The target is an HTH rpiR-type domain-containing protein from Tetragenococcus, possibly just one domain of it: MRLEERINQVDSFSNTEYVLLEYLISSKSKVINMQAAELAKHTFTSPASVTRLSQKLGFSGFNEFKFVFKTRSE

The starting binder is a nanobody of 124 residues: DVQLVESGGGLVQPGGSLRLSCAYSGSTSGINEVDWYRQAPGKERELVAGIYYAVLKGADSTNYADSVKGRFTISRDSAKNTVYLQMNSLKPEDTAVYYCNAFDDSYEGGYQYWGQGTQVTVSS

Co-folded model of the target and the binder:
């Protein structure tokens, strides 16, 4: 399932989740080299919020999200 | 290559204002994000504010550290390849060297560039 399809299947995003999602989509090259804690620092959110967003999109966590995101870019 | 030059630092009293500039030049077409960091004596460098083009929004988006929200405003003049940090209601705790950081998104994994920094001192 494509990332865009996963996003469209979510009923709603919180403000924090939207901030994270927007950054992830807009900064692909930077994000693939980040851990959840680094992303959280960069967006002024929390690592728990990063994990929660990843799970809301249907992944087990941020590492699976990144793996799928990277492989679709290749 | 990209070169970053910060300017606008100085000595100011508490409650005062300064505007920092970060001018980037060279091969700048891939620069999609510019961030301001600061480093106080004896402290680690910390992210203060960032600006990036937000694809879903179709416009620039900004992020701020809680300690500066409502007091600092980051903005970008794309025609001048310059990012500004307007700093209002300055406090002694804002004293630091301020660095801009530009991220070039045109390479896999990207590239970061750092300026040399500009000193901001908030003191009576």
């Amino acid at each position: 399932m494509r990332l865009e399809e996963r996003i469209n299947q979510v009923d709603s995003f919180s403000n924090t989740e939207y901030v994270l999602l927007e950054y992830l989509i807009s900064s692909k090259s930077k994000v693939i080299n980040m851990q959840a804690a680094e992303l959280a620092k960069h967006t002024f959110t929390s690592p728990a919020s990063v994990t929660r967003l990843s799970q809301k999109l249907g992944f087990s966590g941020f590492n699976e999200f990144k793996f799928v995101f990277k492989t679709r870019s290749e | 290559d990209v070169q970053l030059v910060e300017s606008g630092g100085g000595l100011v009293q508490p409650g005062g204002s300064l505007r920092l500039s970060c001018a980037y030049s060279g091969s700048t077409s891939g620069i999609n994000e510019v961030d301001w960091y600061r480093q106080a004596p004896g402290k680690e460098r910390e992210l203060v504010a960032g600006i990036y083009y937000a694809v879903l929004k179709g416009a620039d988006s900004t992020n701020y550290a809680d300690s500066v929200k409502g007091r600092f405003t980051i903005s970008r003049d794309s025609a001048k390849n310059t990012v500004y940090l307007q700093m209002n209601s300055l406090k002694p705790e804002d004293t630091a060297v301020y660095y801009c950081n530009a991220f070039d998104d045109s390479y896999e994994g990207g590239y970061q560039y750092w300026g040399q920094g500009t000193q901001v001192t908030v003191s009576s």

Numbering is sequential along each chain and follows no antibody scheme. The site is mostly helical, taking in target residues between Tyr18 and Asn33, a patch around His42 and Phe44, and Lys70.

In the binder's CDR1, Glu33 and Asp35 form salt bridges with target Lys30. CDR2 lies against target Glu22, Tyr23, Ile25 and Ser26, while CDR3 hydrogen bonds to target Ser29 and Asn33. The binder's framework residues Leu47, Asn63 and Ala65 rest on target Phe44.

None of these binders has been made or tested, so all structures and binding effects are predictions. Each mutant carries replacements in the working design, meaning the best binder so far.

## Mutant 1: positions 35 and 57

Next to the working design, the mutant with glycine in place of Asp35 and histidine in place of Lys57 is predicted to bind worse. Asp35 pairs with target Lys30 and hydrogen bonds to His42, whereas Lys57 bonds to target Glu22 through its backbone. The mutant has no reliable pose. Losing the carboxylate is a plausible cost, though the histidine may contribute.

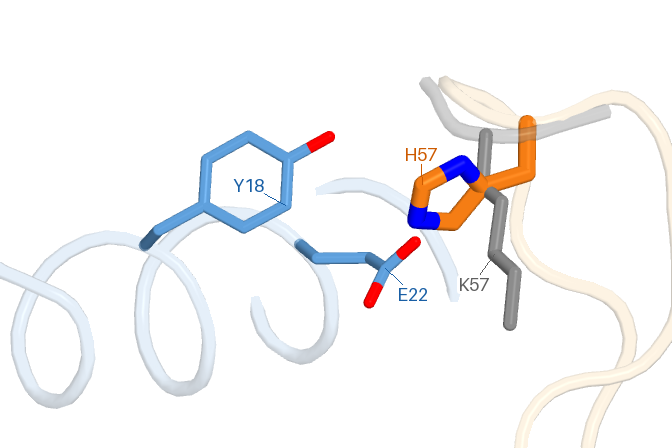
Histidine (orange) in place of Lys57 (gray), with target Tyr18 and Glu22 (blue). Throughout, dashed lines are the polar contacts of just the one model drawn; the discussion ignores those that don't recur across predictions.

## Mutant 2: positions 33, 103 and 110

In terms of predicted binding, putting aspartate in place of Glu33, tyrosine in place of Phe103 and phenylalanine in place of Gly110 is a step backward. The shorter acid keeps its bonds to target Tyr23 and Lys30 and adds one to Ser27, but stops packing against Tyr23. Tyr103 leaves target Ser29 as Phe110 settles against it, and binder Asp105 and Tyr107 each lose a hydrogen bond to that serine. The added bulk may disturb CDR3.

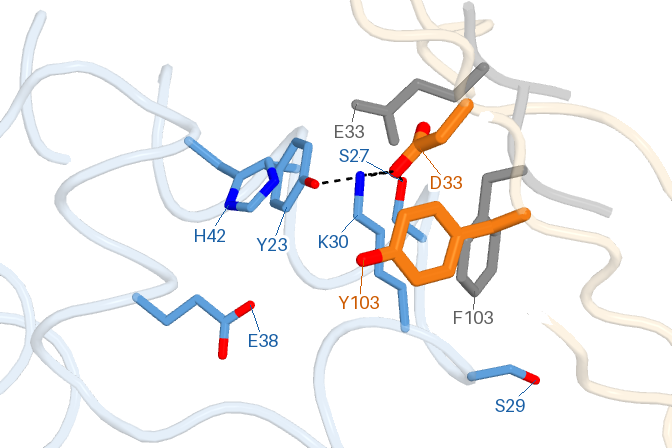
Aspartate in place of Glu33 and tyrosine in place of Phe103, with target residues including Tyr23, Ser29 and Lys30.

## Mutant 3: positions 52 and 107

As a result of threonine in place of Tyr52 and arginine in place of Tyr107, much predicted affinity is lost. Tyr52 lies across target Glu22, Tyr23 and Ser26, and the Tyr107 backbone bonds to target Ser29. The new contacts are uncertain, but threonine probably cannot cover the surface that the ring does.

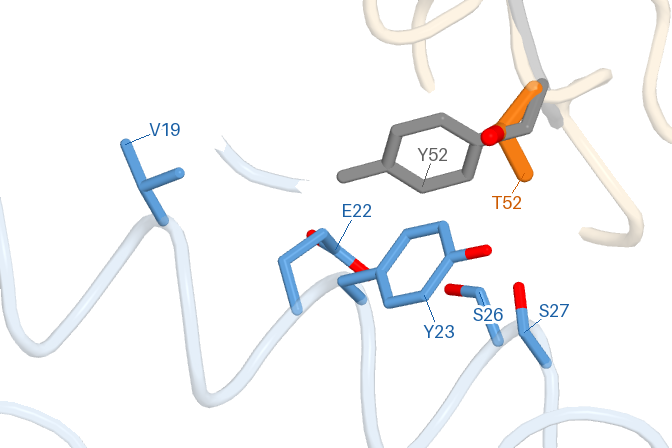
Threonine in place of Tyr52, laid onto the earlier pose, with target residues including Glu22, Tyr23 and Ser26.

## Mutant 4: positions 53 and 56

This mutant has phenylalanine in place of both Tyr53 and Leu56; modelled binding is greatly diminished. Tyr53 only grazes target Ser26, while Leu56 nestles among target Leu21, Glu22 and Ile25. A rigid ring may fit poorly in the leucine's space, although there is no trustworthy pose to confirm it.

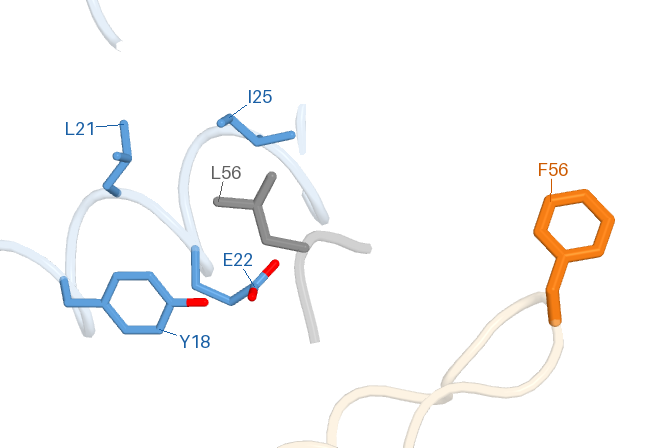
Phenylalanine in place of Leu56, laid onto the earlier pose, with target Tyr18, Leu21, Glu22 and Ile25.

## Mutant 5: positions 55 and 107

With aspartate in place of Val55 and leucine in place of Tyr107, computed binding is worse. Val55 sits against target Ile25 and Ser26, and Tyr107 contributes a backbone bond. The mutant cannot be placed with confidence, but an acid would seem ill suited beside the target's nonpolar Ile25 and negative Glu22.

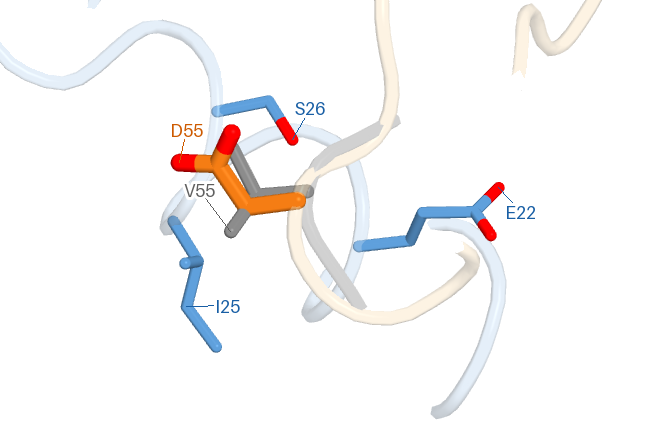
Aspartate in place of Val55, with target Glu22, Ile25 and Ser26.

## Mutant 6: positions 54 and 105

Next to the working design, the mutant with serine in place of Ala54 and glutamate in place of Asp105 is predicted to bind better. Serine keeps alanine's packing against target Glu22 and adds a hydrogen bond to it, and binder Tyr52 gains one too. The longer Glu105 retains the bonds to target Ser29 and now leans on Ser27 and Ser29. Binder Leu56 also reaches target Tyr18. Either replacement could be responsible, and both are carried forward.

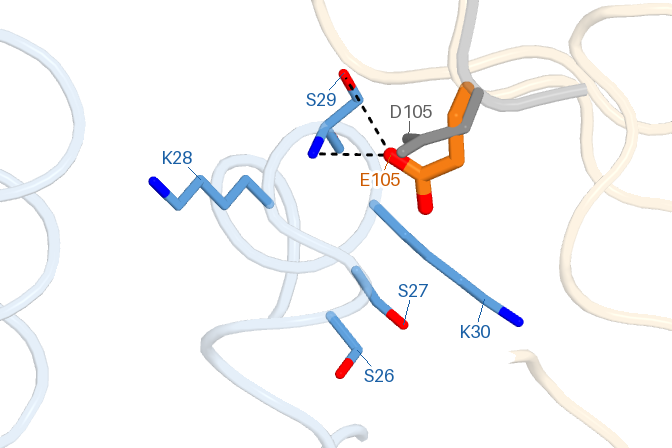
Glutamate in place of Asp105, with target Ser26 through Lys30.

## Mutant 7: positions 108 and 109

In terms of predicted binding, putting threonine in place of Glu108 and asparagine in place of Gly109 is neither a clear gain nor a loss. Glu108 hardly meets target Ile32, whereas Thr108 makes a backbone bond to target Ser29. Position 109 keeps its backbone bond to target Asn33, and binder Glu105 stops packing against Ser29. These shifts may cancel, and neither replacement is kept.

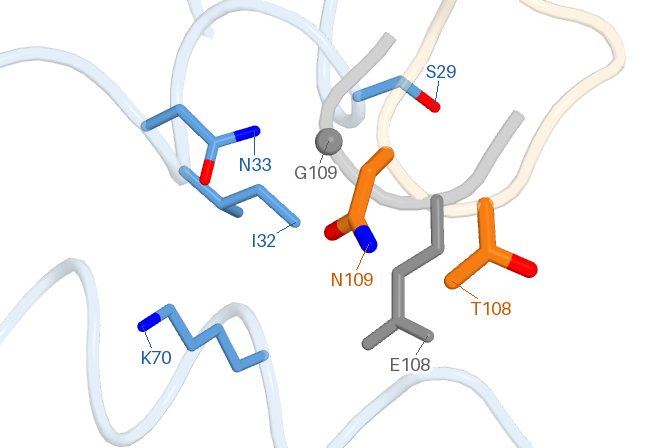
Threonine in place of Glu108 and asparagine in place of Gly109, with target Ser29, Ile32, Asn33 and Lys70.

## Mutant 8: positions 52, 56 and 110

As a result of isoleucine in place of Tyr52, tyrosine in place of Leu56 and serine in place of Gly110, expected affinity falls sharply. No dependable pose emerges. Isoleucine lacks the hydroxyl that presumably lets Tyr52 bond to target Glu22, and tyrosine may crowd the leucine's space by target Tyr18 and Ile25. Gly110 has little contact to lose.

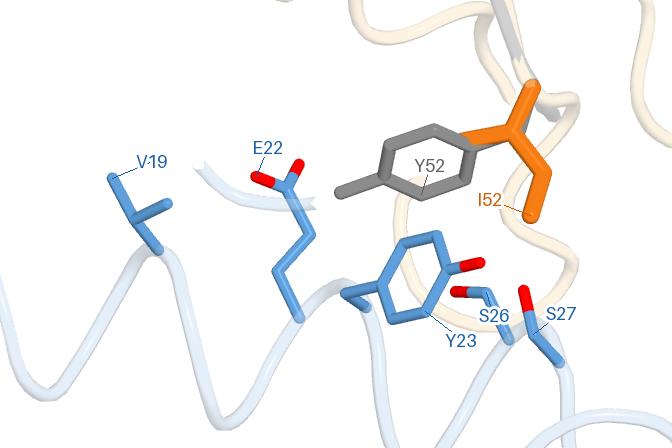
Isoleucine in place of Tyr52, laid onto the earlier pose, with target residues including Glu22, Tyr23 and Ser26.

## Mutant 9: positions 52 and 103

This mutant has arginine in place of Tyr52 and tyrosine in place of Phe103; predicted binding is greatly diminished. Phe103 rests on target Lys30, and the new contacts are unresolved. Arginine could in principle pair with target Glu22, but three different substitutes for Tyr52 now accompany large losses. That suggests the tyrosine matters, although it is never replaced alone.

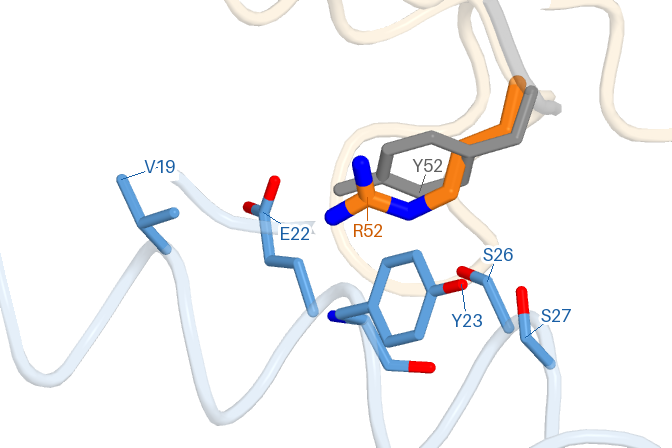
Arginine in place of Tyr52, with target residues including Glu22, Tyr23 and Ser26.

## Mutant 10: positions 53 and 110

With lysine in place of Tyr53 and alanine in place of Gly110, modelled binding is better. Position 53 still only brushes target Ser26, while alanine's methyl group brings packing against target Lys30. Binder Leu47, Phe103 and Glu108 gain contact with target Lys41, His42 and Ile32 respectively, but the losses include binder Asp35's salt bridge. This mixed exchange does not clearly explain the gain. Both replacements join the working design.

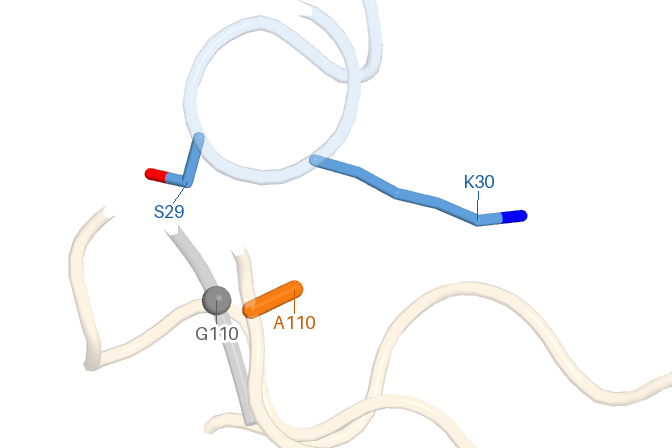
Alanine in place of Gly110, with target Ser29 and Lys30.

## Mutant 11: positions 103, 108 and 110

Next to the working design, the mutant with aspartate in place of Phe103, arginine in place of Glu108 and glycine in place of Ala110 is predicted to bind better. Asp103 gives up target His42 but stays against Lys30, where a negative charge plausibly helps. Arg108 remains on target Ile32 and trades a salt bridge with Lys70 for a bond to its backbone. Gly110 makes little contact, yet binder Asp35 recovers its salt bridge and Glu105 bonds to the backbone of target Lys28 and Ser29. All three replacements are kept, and their effects cannot be separated.

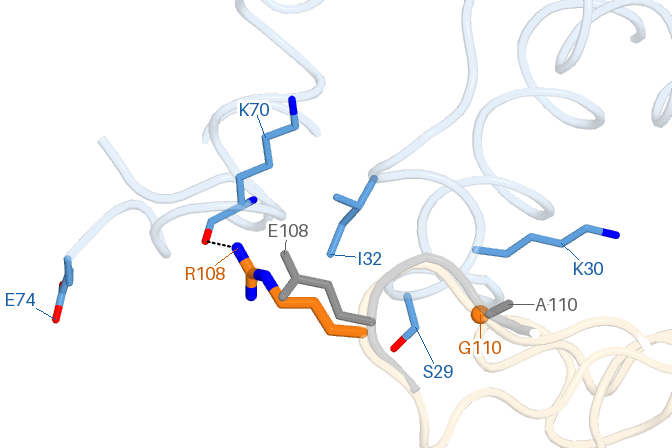
Arginine in place of Glu108 and glycine in place of Ala110, with target residues including Lys30, Ile32 and Lys70.

## Mutant 12: positions 107, 108 and 110

In terms of computed binding, putting aspartate in place of both Tyr107 and Arg108 and alanine in place of Gly110 is a step backward. Arg108's hold on target Ile32 and Lys70 disappears, and none of the new residues makes lasting contact. Binder Asp103 gains a salt bridge with target Lys30, but Glu105 loses contacts along target Ser27 to Ser29. Extra acids in an already acidic loop may repel one another and shift it.

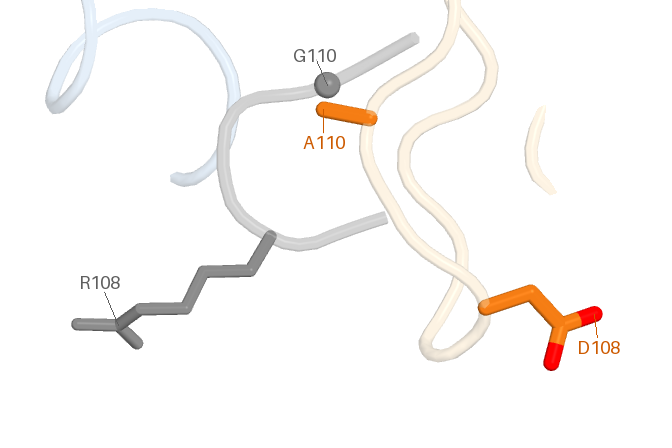
Aspartate in place of Arg108 and alanine in place of Gly110, with the old binder laid onto the new pose and no target residue drawn.

## Mutant 13: positions 54, 109 and 112

As a result of arginine in place of Ser54, glutamate in place of Gly109 and tyrosine in place of Gln112, much predicted affinity is lost. Ser54 bonds to target Glu22, Gly109 bonds backbone to backbone with target Ser29, and Gln112 is peripheral. Large side chains may not fit where the two small residues sit, but the pose is too uncertain to tell.

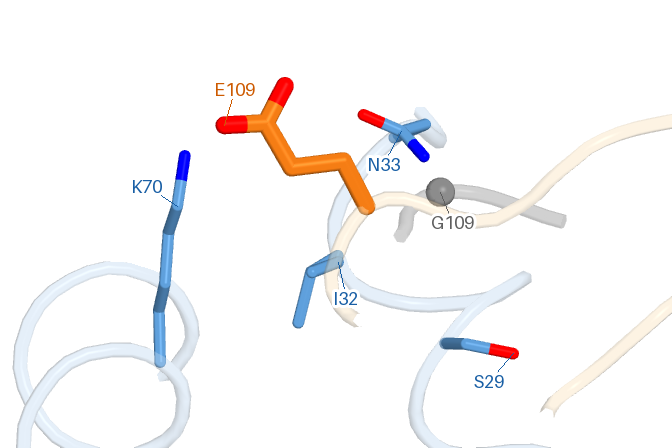
Glutamate in place of Gly109, with target Ser29, Ile32, Asn33 and Lys70.

## Mutant 14: positions 54 and 103

This mutant has alanine in place of Ser54 and phenylalanine in place of Asp103; predicted binding is greatly diminished. Both restore starting residues. Binder positions 52 and 54 lose their hydrogen bonds to target Glu22, and new backbone bonds from binder Val55 and Leu56 apparently do not compensate. Phe103 covers target Ser29 and Lys30 but offers no charge, and binder Glu33 loses its bond to target His42. At least one of the two polar residues seems important.

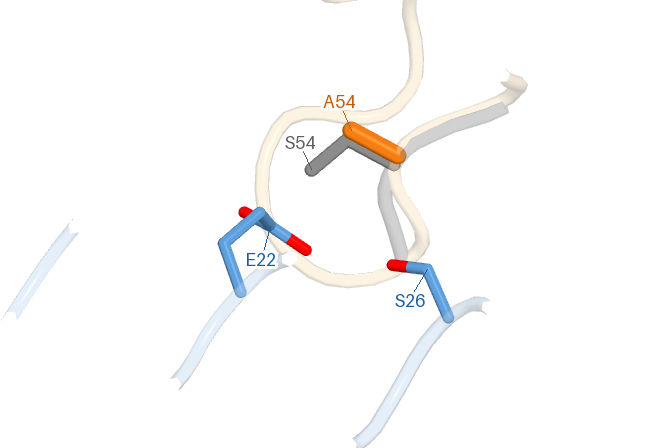
Alanine in place of Ser54, with target Glu22 and Ser26.

## Mutant 15: positions 33, 54 and 56

With histidine in place of Glu33, asparagine in place of Ser54 and lysine in place of Leu56, modelled binding is far worse. The mutant removes the acid linking target Tyr23, Lys30 and His42, enlarges a partner of target Glu22, and puts a charge by target Tyr18 and Ile25. Any of these could hurt, and no credible pose distinguishes them.

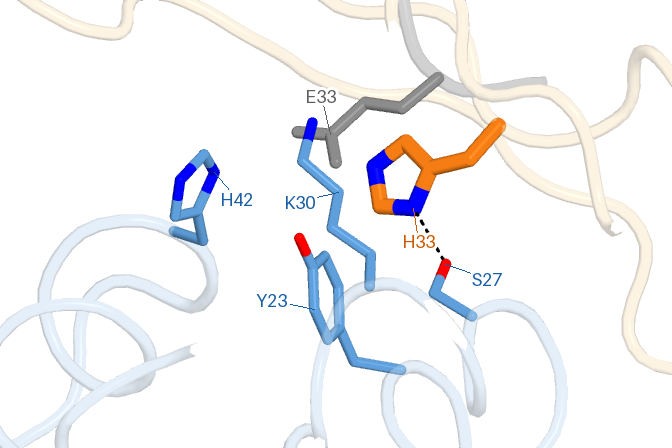
Histidine in place of Glu33, with target Tyr23, Ser27, Lys30 and His42.

## Mutant 16: positions 33 and 110

Next to the working design, the mutant with leucine in place of Glu33 and lysine in place of Gly110 is predicted to bind far worse. Its placement is uncertain, but leucine cannot reproduce the glutamate's salt bridge or side-chain hydrogen bonds. Lysine, where glycine merely skims target Lys30, may add repulsion.

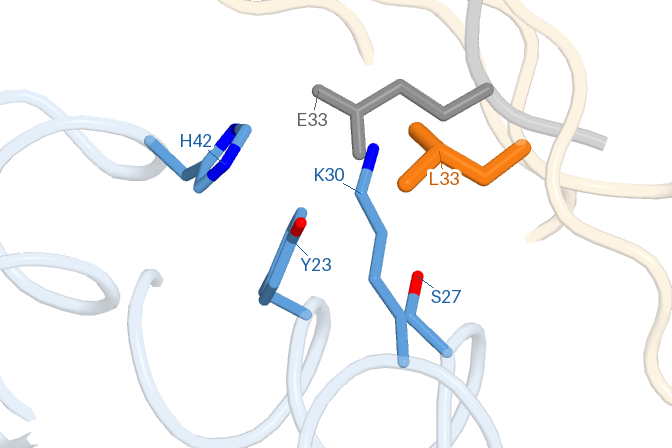
Leucine in place of Glu33, with target Tyr23, Ser27, Lys30 and His42.

## The final design

Mutant 11 is the best overall, with a confidently modelled interface and far better predicted binding than the start: DVQLVESGGGLVQPGGSLRLSCAYSGSTSGINEVDWYRQAPGKERELVAGIYKSVLKGADSTNYADSVKGRFTISRDSAKNTVYLQMNSLKPEDTAVYYCNADDESYRGGYQYWGQGTQVTVSS

It carries lysine in place of Tyr53, serine in place of Ala54, aspartate in place of Phe103, glutamate in place of Asp105 and arginine in place of Glu108.

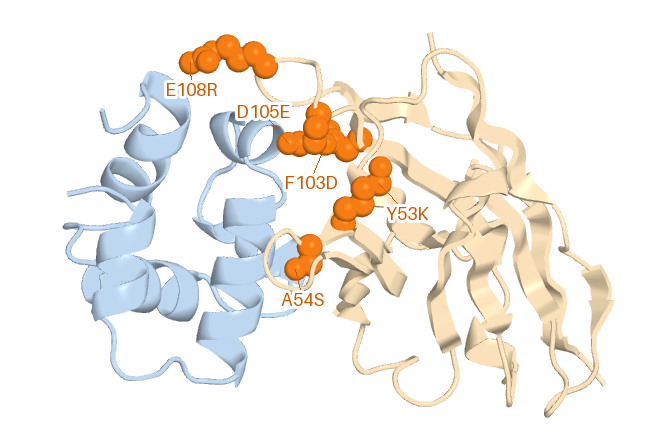
The whole final complex, with the target pale blue, the binder pale orange and the side chains that differ from the start as orange spheres.

## What this target wants

Because replacements always come in groups, preferences at single positions are inferences. Around target Lys30, the predictions favor acids: binder Glu33 and Asp35 form salt bridges, with Asp103 alongside. Around target Glu22, they favor hydrogen bond donors and a positive charge, supplied by binder Tyr52, Ser54, Ser61 and Lys57.

They also favor aliphatic side chains at binder positions 55 and 56, beside target Ile25, while the unchanged framework covers target Phe44. In CDR3, the favored arrangement has Glu105 bonding to the target backbone from Lys28 to Lys30, Arg108 reaching target Ile32 and Lys70, and small residues at 109 and 110. Asparagine appears tolerated at 109, as does alanine at 110.

The changes to avoid, on these predictions, are removing the CDR1 acids, replacing Tyr52, putting a charge at 55 or 56, adding bulk at 54, 56 or 110, and placing aspartates together at 107 and 108.